# Point mutations in a nanobody against ferredoxin

The target is ferredoxin.

Target sequence: MAKYKIEHDRPGCIGCGACARACPENWEMAKDGKSKCKKTSISQEEYKCNKKAADGCPVNVIHIKDDKGKKII

Starting nanobody sequence: EVQLVESGGGLVQPGGSLTLSCAASGSISSFDFLAWYRQAPGKKRELVAGIYSDGPLRYMDSVKGRFTISRDNAKNSVYLQMNSLRAEDTAVYYCAALSFDDDYGFYWGQGTLVTVSS

All structures and changes in binding described here are computed predictions, not measurements.

## Leucine 98 to threonine

Our model suggests that mutating leucine 98 to threonine hinders recognition of the target relative to the starting nanobody, the initial reference. In CDR3, Leu98 rests against target Cys16 and Pro58, whereas the variant cannot be placed reliably on the target. The shorter, more polar threonine probably covers this nonpolar patch less well, and the mutation is dropped.

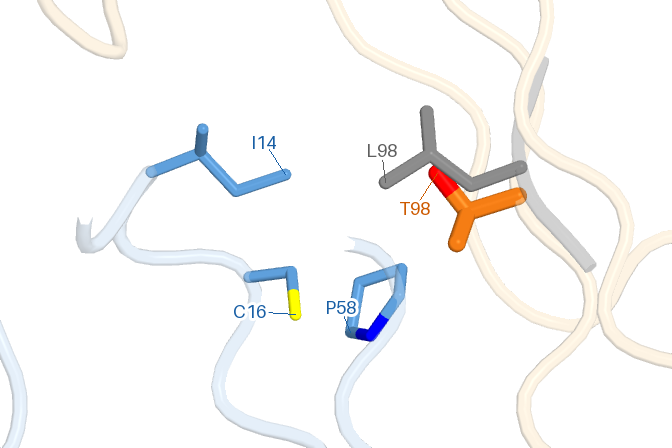
Leucine 98 (gray) to threonine (orange), with target Ile14, Cys16 and Pro58 in blue. The close-ups each come from a single predicted structure, whose polar contacts are dashed; the text counts only contacts that most of the models share.

## Arginine 58 to asparagine

Due to the mutation of arginine 58 to asparagine, the predicted interaction is undermined. Arg58, in CDR2, hydrogen bonds to the backbone of target Gly15 and Cys16, and no clear binding mode emerges without it. Asparagine can also donate hydrogen bonds but may be too short to reach these partners. The reference is unchanged.

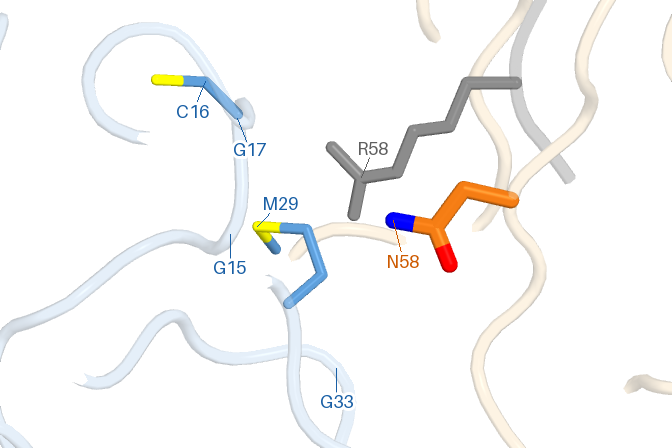
Arginine 58 to asparagine, with target Gly15, Cys16, Gly17, Met29 and Gly33.

## Phenylalanine 100 to glutamate

With phenylalanine 100 mutated to glutamate, the modelled complex seems more loosely bound. The ring of this CDR3 residue lies against target Cys16 and Ala18, while the variant's position is uncertain. A carboxylate is costly to withdraw from water and likely finds little compensation on this nonpolar surface, so Phe100 stays.

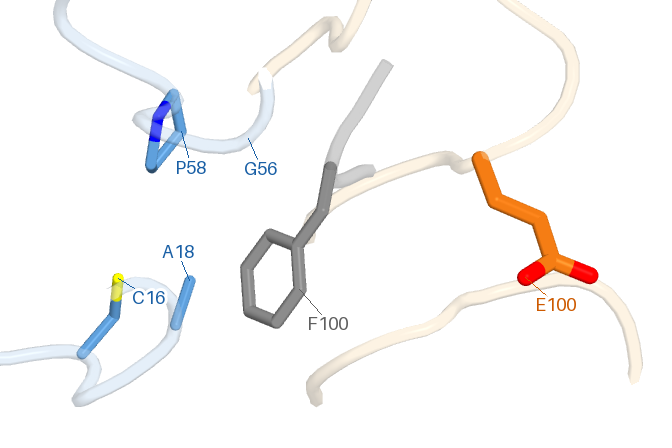
Phenylalanine 100 to glutamate, overlaid on the reference pose, with target Cys16, Ala18, Gly56 and Pro58.

## Arginine 58 to leucine

Mutating arginine 58 to leucine pushes predicted binding downward. A leucine side chain cannot make the hydrogen bonds that link this CDR2 position to the backbone of target Gly15 and Cys16, and the variant yields no dependable complex. Hydrophobic bulk appears to be a poor substitute for those polar contacts, and the reference keeps Arg58.

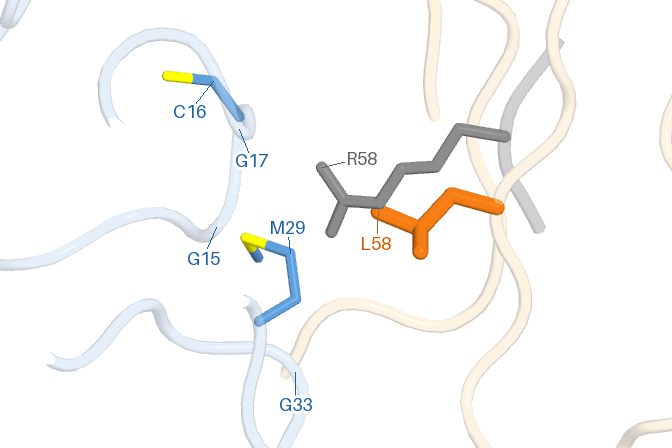
Arginine 58 to leucine, shown with target Gly15, Cys16, Gly17, Met29 and Gly33.

## Arginine 58 to tyrosine

Changing arginine 58 to tyrosine seems to diminish the computed affinity. The model does not settle on an arrangement for this variant, which is set aside. Tyrosine offers length and a hydroxyl, but its rigid ring presumably cannot present a donor to the backbone of target Gly15 and Cys16 as the flexible arginine does.

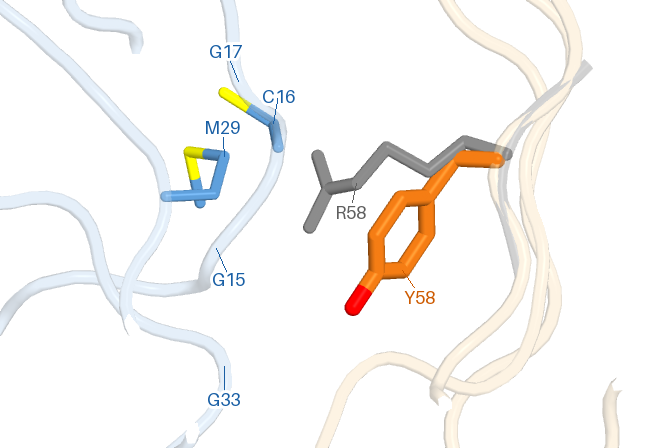
Arginine 58 to tyrosine, placed on the reference pose, with target residues including Gly15, Cys16 and Gly17.

## Phenylalanine 33 to glutamate

Our model suggests that mutating phenylalanine 33 to glutamate impairs recognition of the target. Phe33, in CDR1, is one of several binder side chains gathered around target Cys16. The variant's contacts cannot be read with confidence, but exchanging the ring for a charged group plausibly disrupts this nonpolar enclosure. The mutation is not kept.

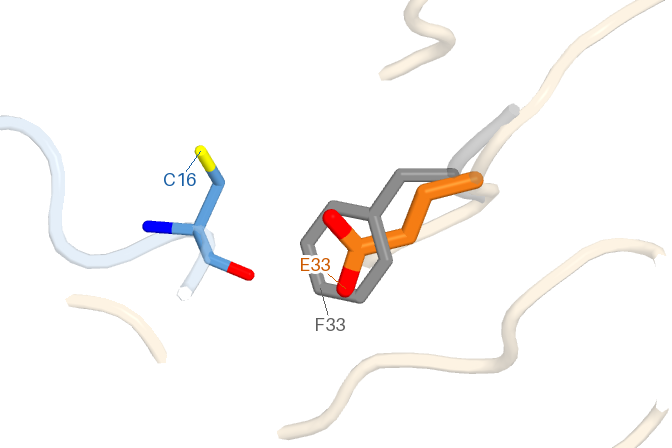
Phenylalanine 33 to glutamate, superimposed on the reference pose beside target Cys16.

## Tyrosine 52 to arginine

The modelled interaction is weakened by the mutation of tyrosine 52 to arginine. Tyr52, in CDR2, both hydrogen bonds to the backbone of target Cys16 and leans against target Arg21. The variant has no well-defined placement, perhaps because it loses the ring and brings a positive charge close to Arg21. Tyr52 is retained.

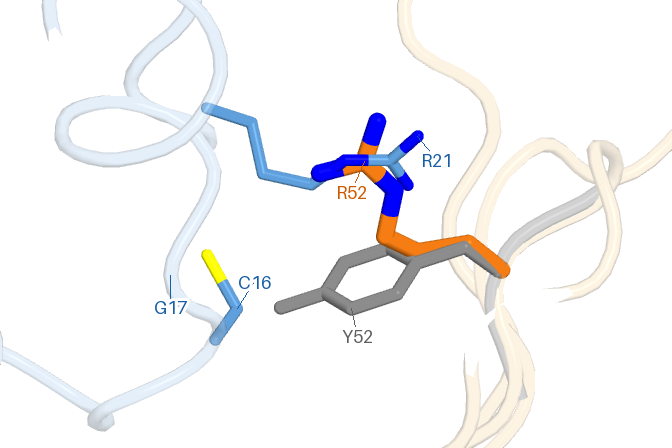
Tyrosine 52 to arginine, overlaid on the reference pose, with target Cys16, Gly17 and Arg21.

## Phenylalanine 33 to tyrosine

With phenylalanine 33 changed to tyrosine, the predicted complex seems less tightly bound. The mutation adds only a hydroxyl to the CDR1 ring that contacts target Cys16, yet the binding geometry becomes uncertain. Together with the glutamate variant, this suggests that the site tolerates polar groups poorly, although crowding may also contribute. The starting nanobody remains the reference.

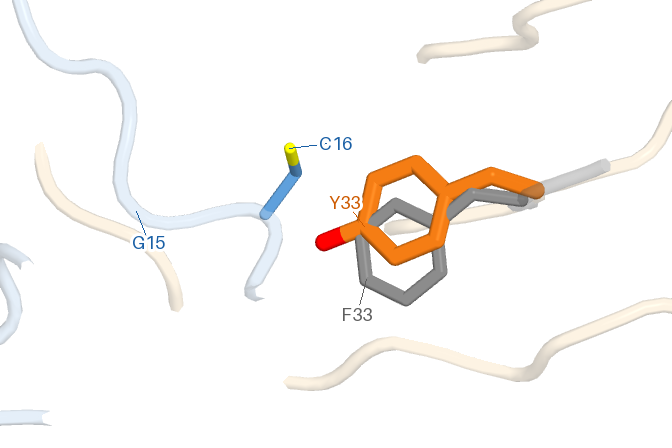
Phenylalanine 33 to tyrosine, placed on the reference pose, with target Gly15 and Cys16.

## Aspartate 103 to arginine

Mutating aspartate 103 to arginine pushes predicted binding upward. Neither residue holds a consistent contact with the target from this CDR3 position, but binder Phe106 gains a contact with target Pro58. The benefit may therefore be indirect, since reversing one charge in a run of three aspartates could ease repulsion within the loop and alter its shape. This variant becomes the reference.

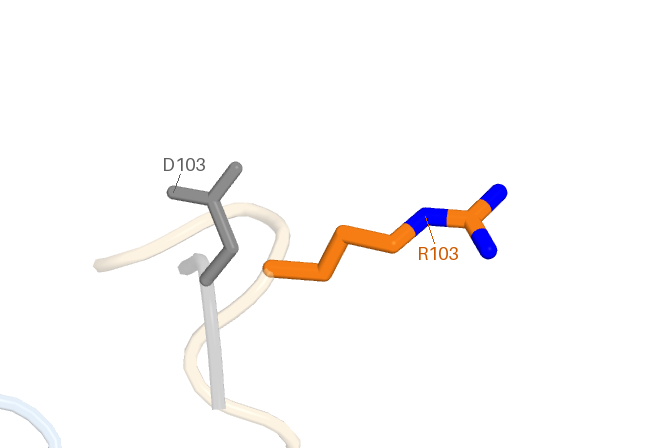
Aspartate 103 to arginine, with no target residue near enough to be drawn.

## Leucine 98 to tyrosine

Changing leucine 98 to tyrosine seems to diminish the computed affinity sharply relative to the new reference. Leucine fits against target Cys16 and Pro58, whereas tyrosine gives no trustworthy model of the complex and is discarded. As both the smaller threonine and the larger tyrosine fare worse, the position probably needs a nonpolar side chain of about leucine's size.

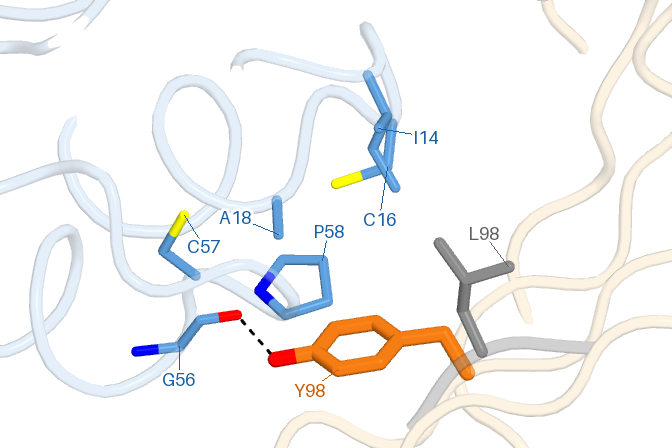
Leucine 98 to tyrosine, with target Ile14, Cys16, Ala18, Gly56, Cys57 and Pro58.

## Serine 99 to leucine

Our model suggests that mutating serine 99 to leucine has essentially no effect on recognition of the target. Although it lies between two CDR3 residues that contact the target, Ser99 only grazes target Pro58, and leucine does the same. The added nonpolar surface apparently finds little to cover, and the reference keeps serine.

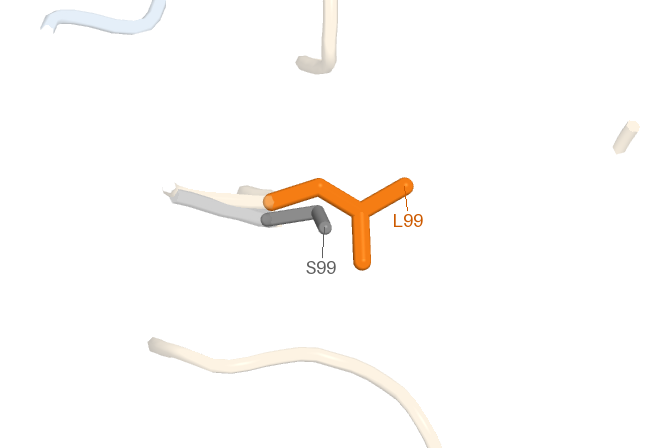
Serine 99 to leucine, with no target residue within drawing distance.

## Aspartate 54 to tyrosine

Due to the mutation of aspartate 54 to tyrosine, the predicted interaction is severely undermined. Asp54, in CDR2, forms a salt bridge with target Arg21, and the variant cannot be positioned with any certainty. An aromatic ring can stack on arginine, but here it seems unable to replace the charge pair. Asp54 stays.

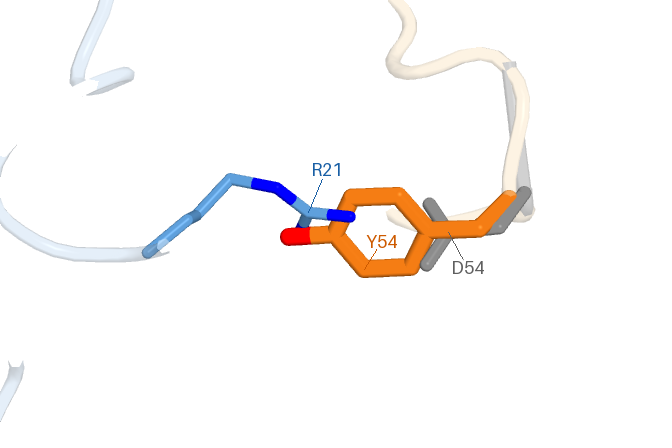
Aspartate 54 to tyrosine, superimposed on the reference pose beside target Arg21.

## Tyrosine 52 to asparagine

With tyrosine 52 mutated to asparagine, the modelled complex seems far more loosely bound. The variant's orientation is unresolved, and it is not carried forward. Asparagine is probably too small to reach the backbone of target Cys16 while also lying against target Arg21. Like the arginine variant, it points to a need for tyrosine's combination of ring and hydroxyl.

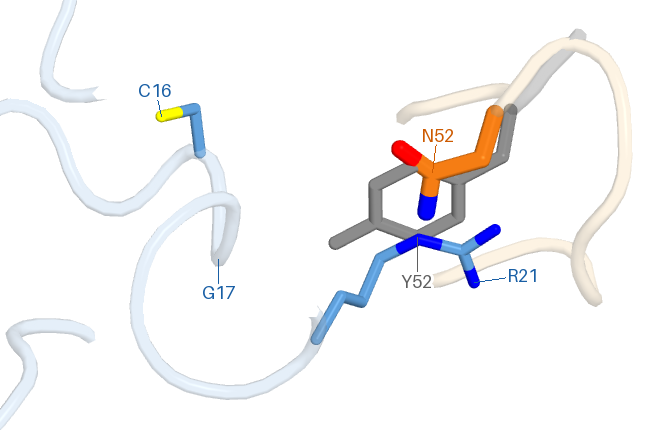
Tyrosine 52 to asparagine, overlaid on the reference pose, with target Cys16, Gly17 and Arg21.

## Aspartate 101 to histidine

Mutating aspartate 101 to histidine moves predicted binding upward. This CDR3 position has no lasting target contact before or after the change. However, binder Arg103 now rests against target Asn60, and their backbones share a hydrogen bond. Removing another negative charge may let the loop settle closer to the target. The variant, carrying His101 and Arg103, becomes the reference.

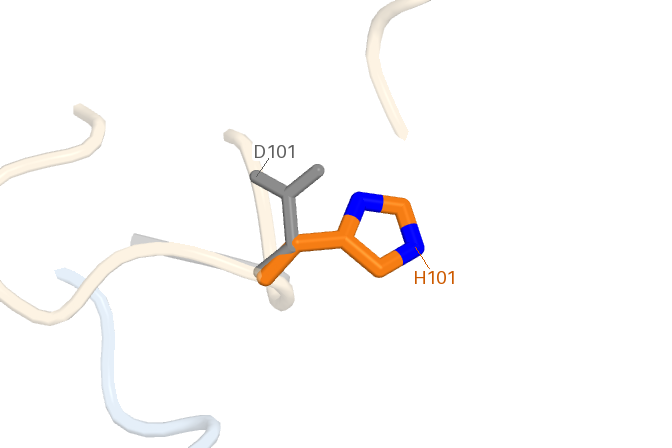
Aspartate 101 to histidine, with no target residue close enough to appear.

## Serine 99 to aspartate

Changing serine 99 to aspartate seems to leave the computed affinity intact. In the current reference, Ser99 brushes target Gly56 and Pro58. Aspartate keeps only the marginal contact with Pro58, and binder Tyr104 loses its contact with target Asn60. These contacts appear to matter little, in line with the tolerance of leucine at this position. The reference is unchanged.

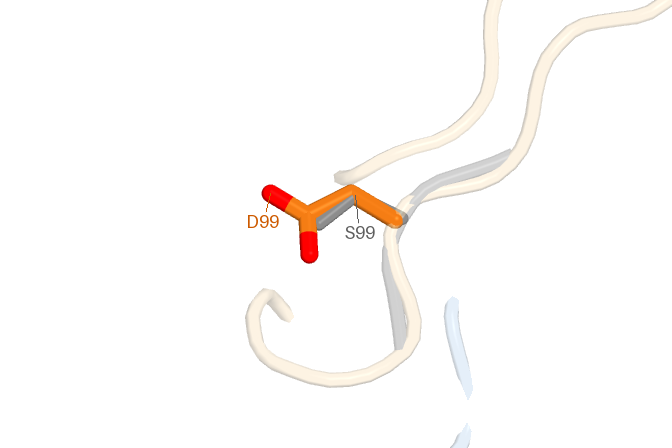
Serine 99 to aspartate, with no target residue near enough to be shown.

## Phenylalanine 106 to alanine

Our model suggests that mutating phenylalanine 106 to alanine greatly enhances recognition of the target. In CDR3, Phe106 lies against target Val59, whereas Ala106 sits on target Pro58, and binder Tyr104 no longer contacts target Asn60. These changes alone do not explain the size of the gain, though a small side chain may allow the loop backbone a closer approach. The mutation is kept.

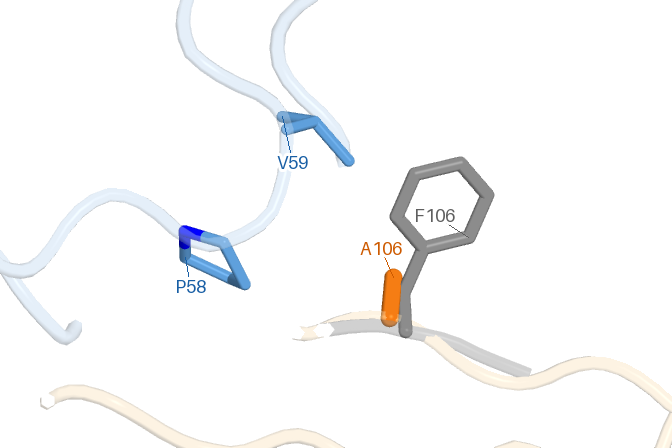
Phenylalanine 106 to alanine, with target Pro58 and Val59.

## Histidine 101, arginine 103 and alanine 106 together

The best design overall combines aspartate 103 to arginine, aspartate 101 to histidine and phenylalanine 106 to alanine. It is predicted to bind far better than the starting nanobody, and its interface is modelled with confidence.

Final sequence: EVQLVESGGGLVQPGGSLTLSCAASGSISSFDFLAWYRQAPGKKRELVAGIYSDGPLRYMDSVKGRFTISRDNAKNSVYLQMNSLRAEDTAVYYCAALSFHDRYGAYWGQGTLVTVSS

In this complex, binder Arg103 forms a salt bridge with target Asp55 and keeps its backbone hydrogen bond with target Asn60. The backbone of binder Gly105 hydrogen bonds to that of target Pro58, and framework Trp108 contacts target Ile14. Binder Asp102, initially close to the like-charged target Asp55, no longer shows that pairing.

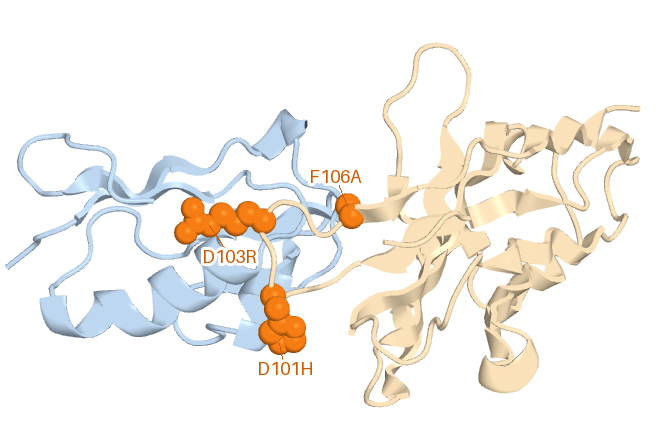
The whole final complex, with the target in pale blue, the binder in pale orange and the side chains that differ from the start as orange spheres.

## What the target wants from a binder

The predictions favor a closely fitting nonpolar surface over target Cys16, Ala18 and Pro58, supplied by binder Phe33, Leu98 and Phe100. In CDR2, they favor arginine at position 58 for hydrogen bonds to the target backbone, tyrosine at 52 to span target Cys16 and Arg21, and aspartate at 54 to pair with Arg21. Framework Tyr37 and Trp108 contact target Ile14, but their importance is untested.

Further along CDR3, the predictions favor histidine at 101 and arginine at 103 over aspartates, plausibly suiting the nearby target Asp55, and a small side chain at 106. Position 99 accepts leucine or aspartate without benefit. The predictions argue against polar or differently sized replacements at binder positions 33, 98 and 100, and against giving up the hydrogen bonds and salt bridge made by positions 52, 54 and 58.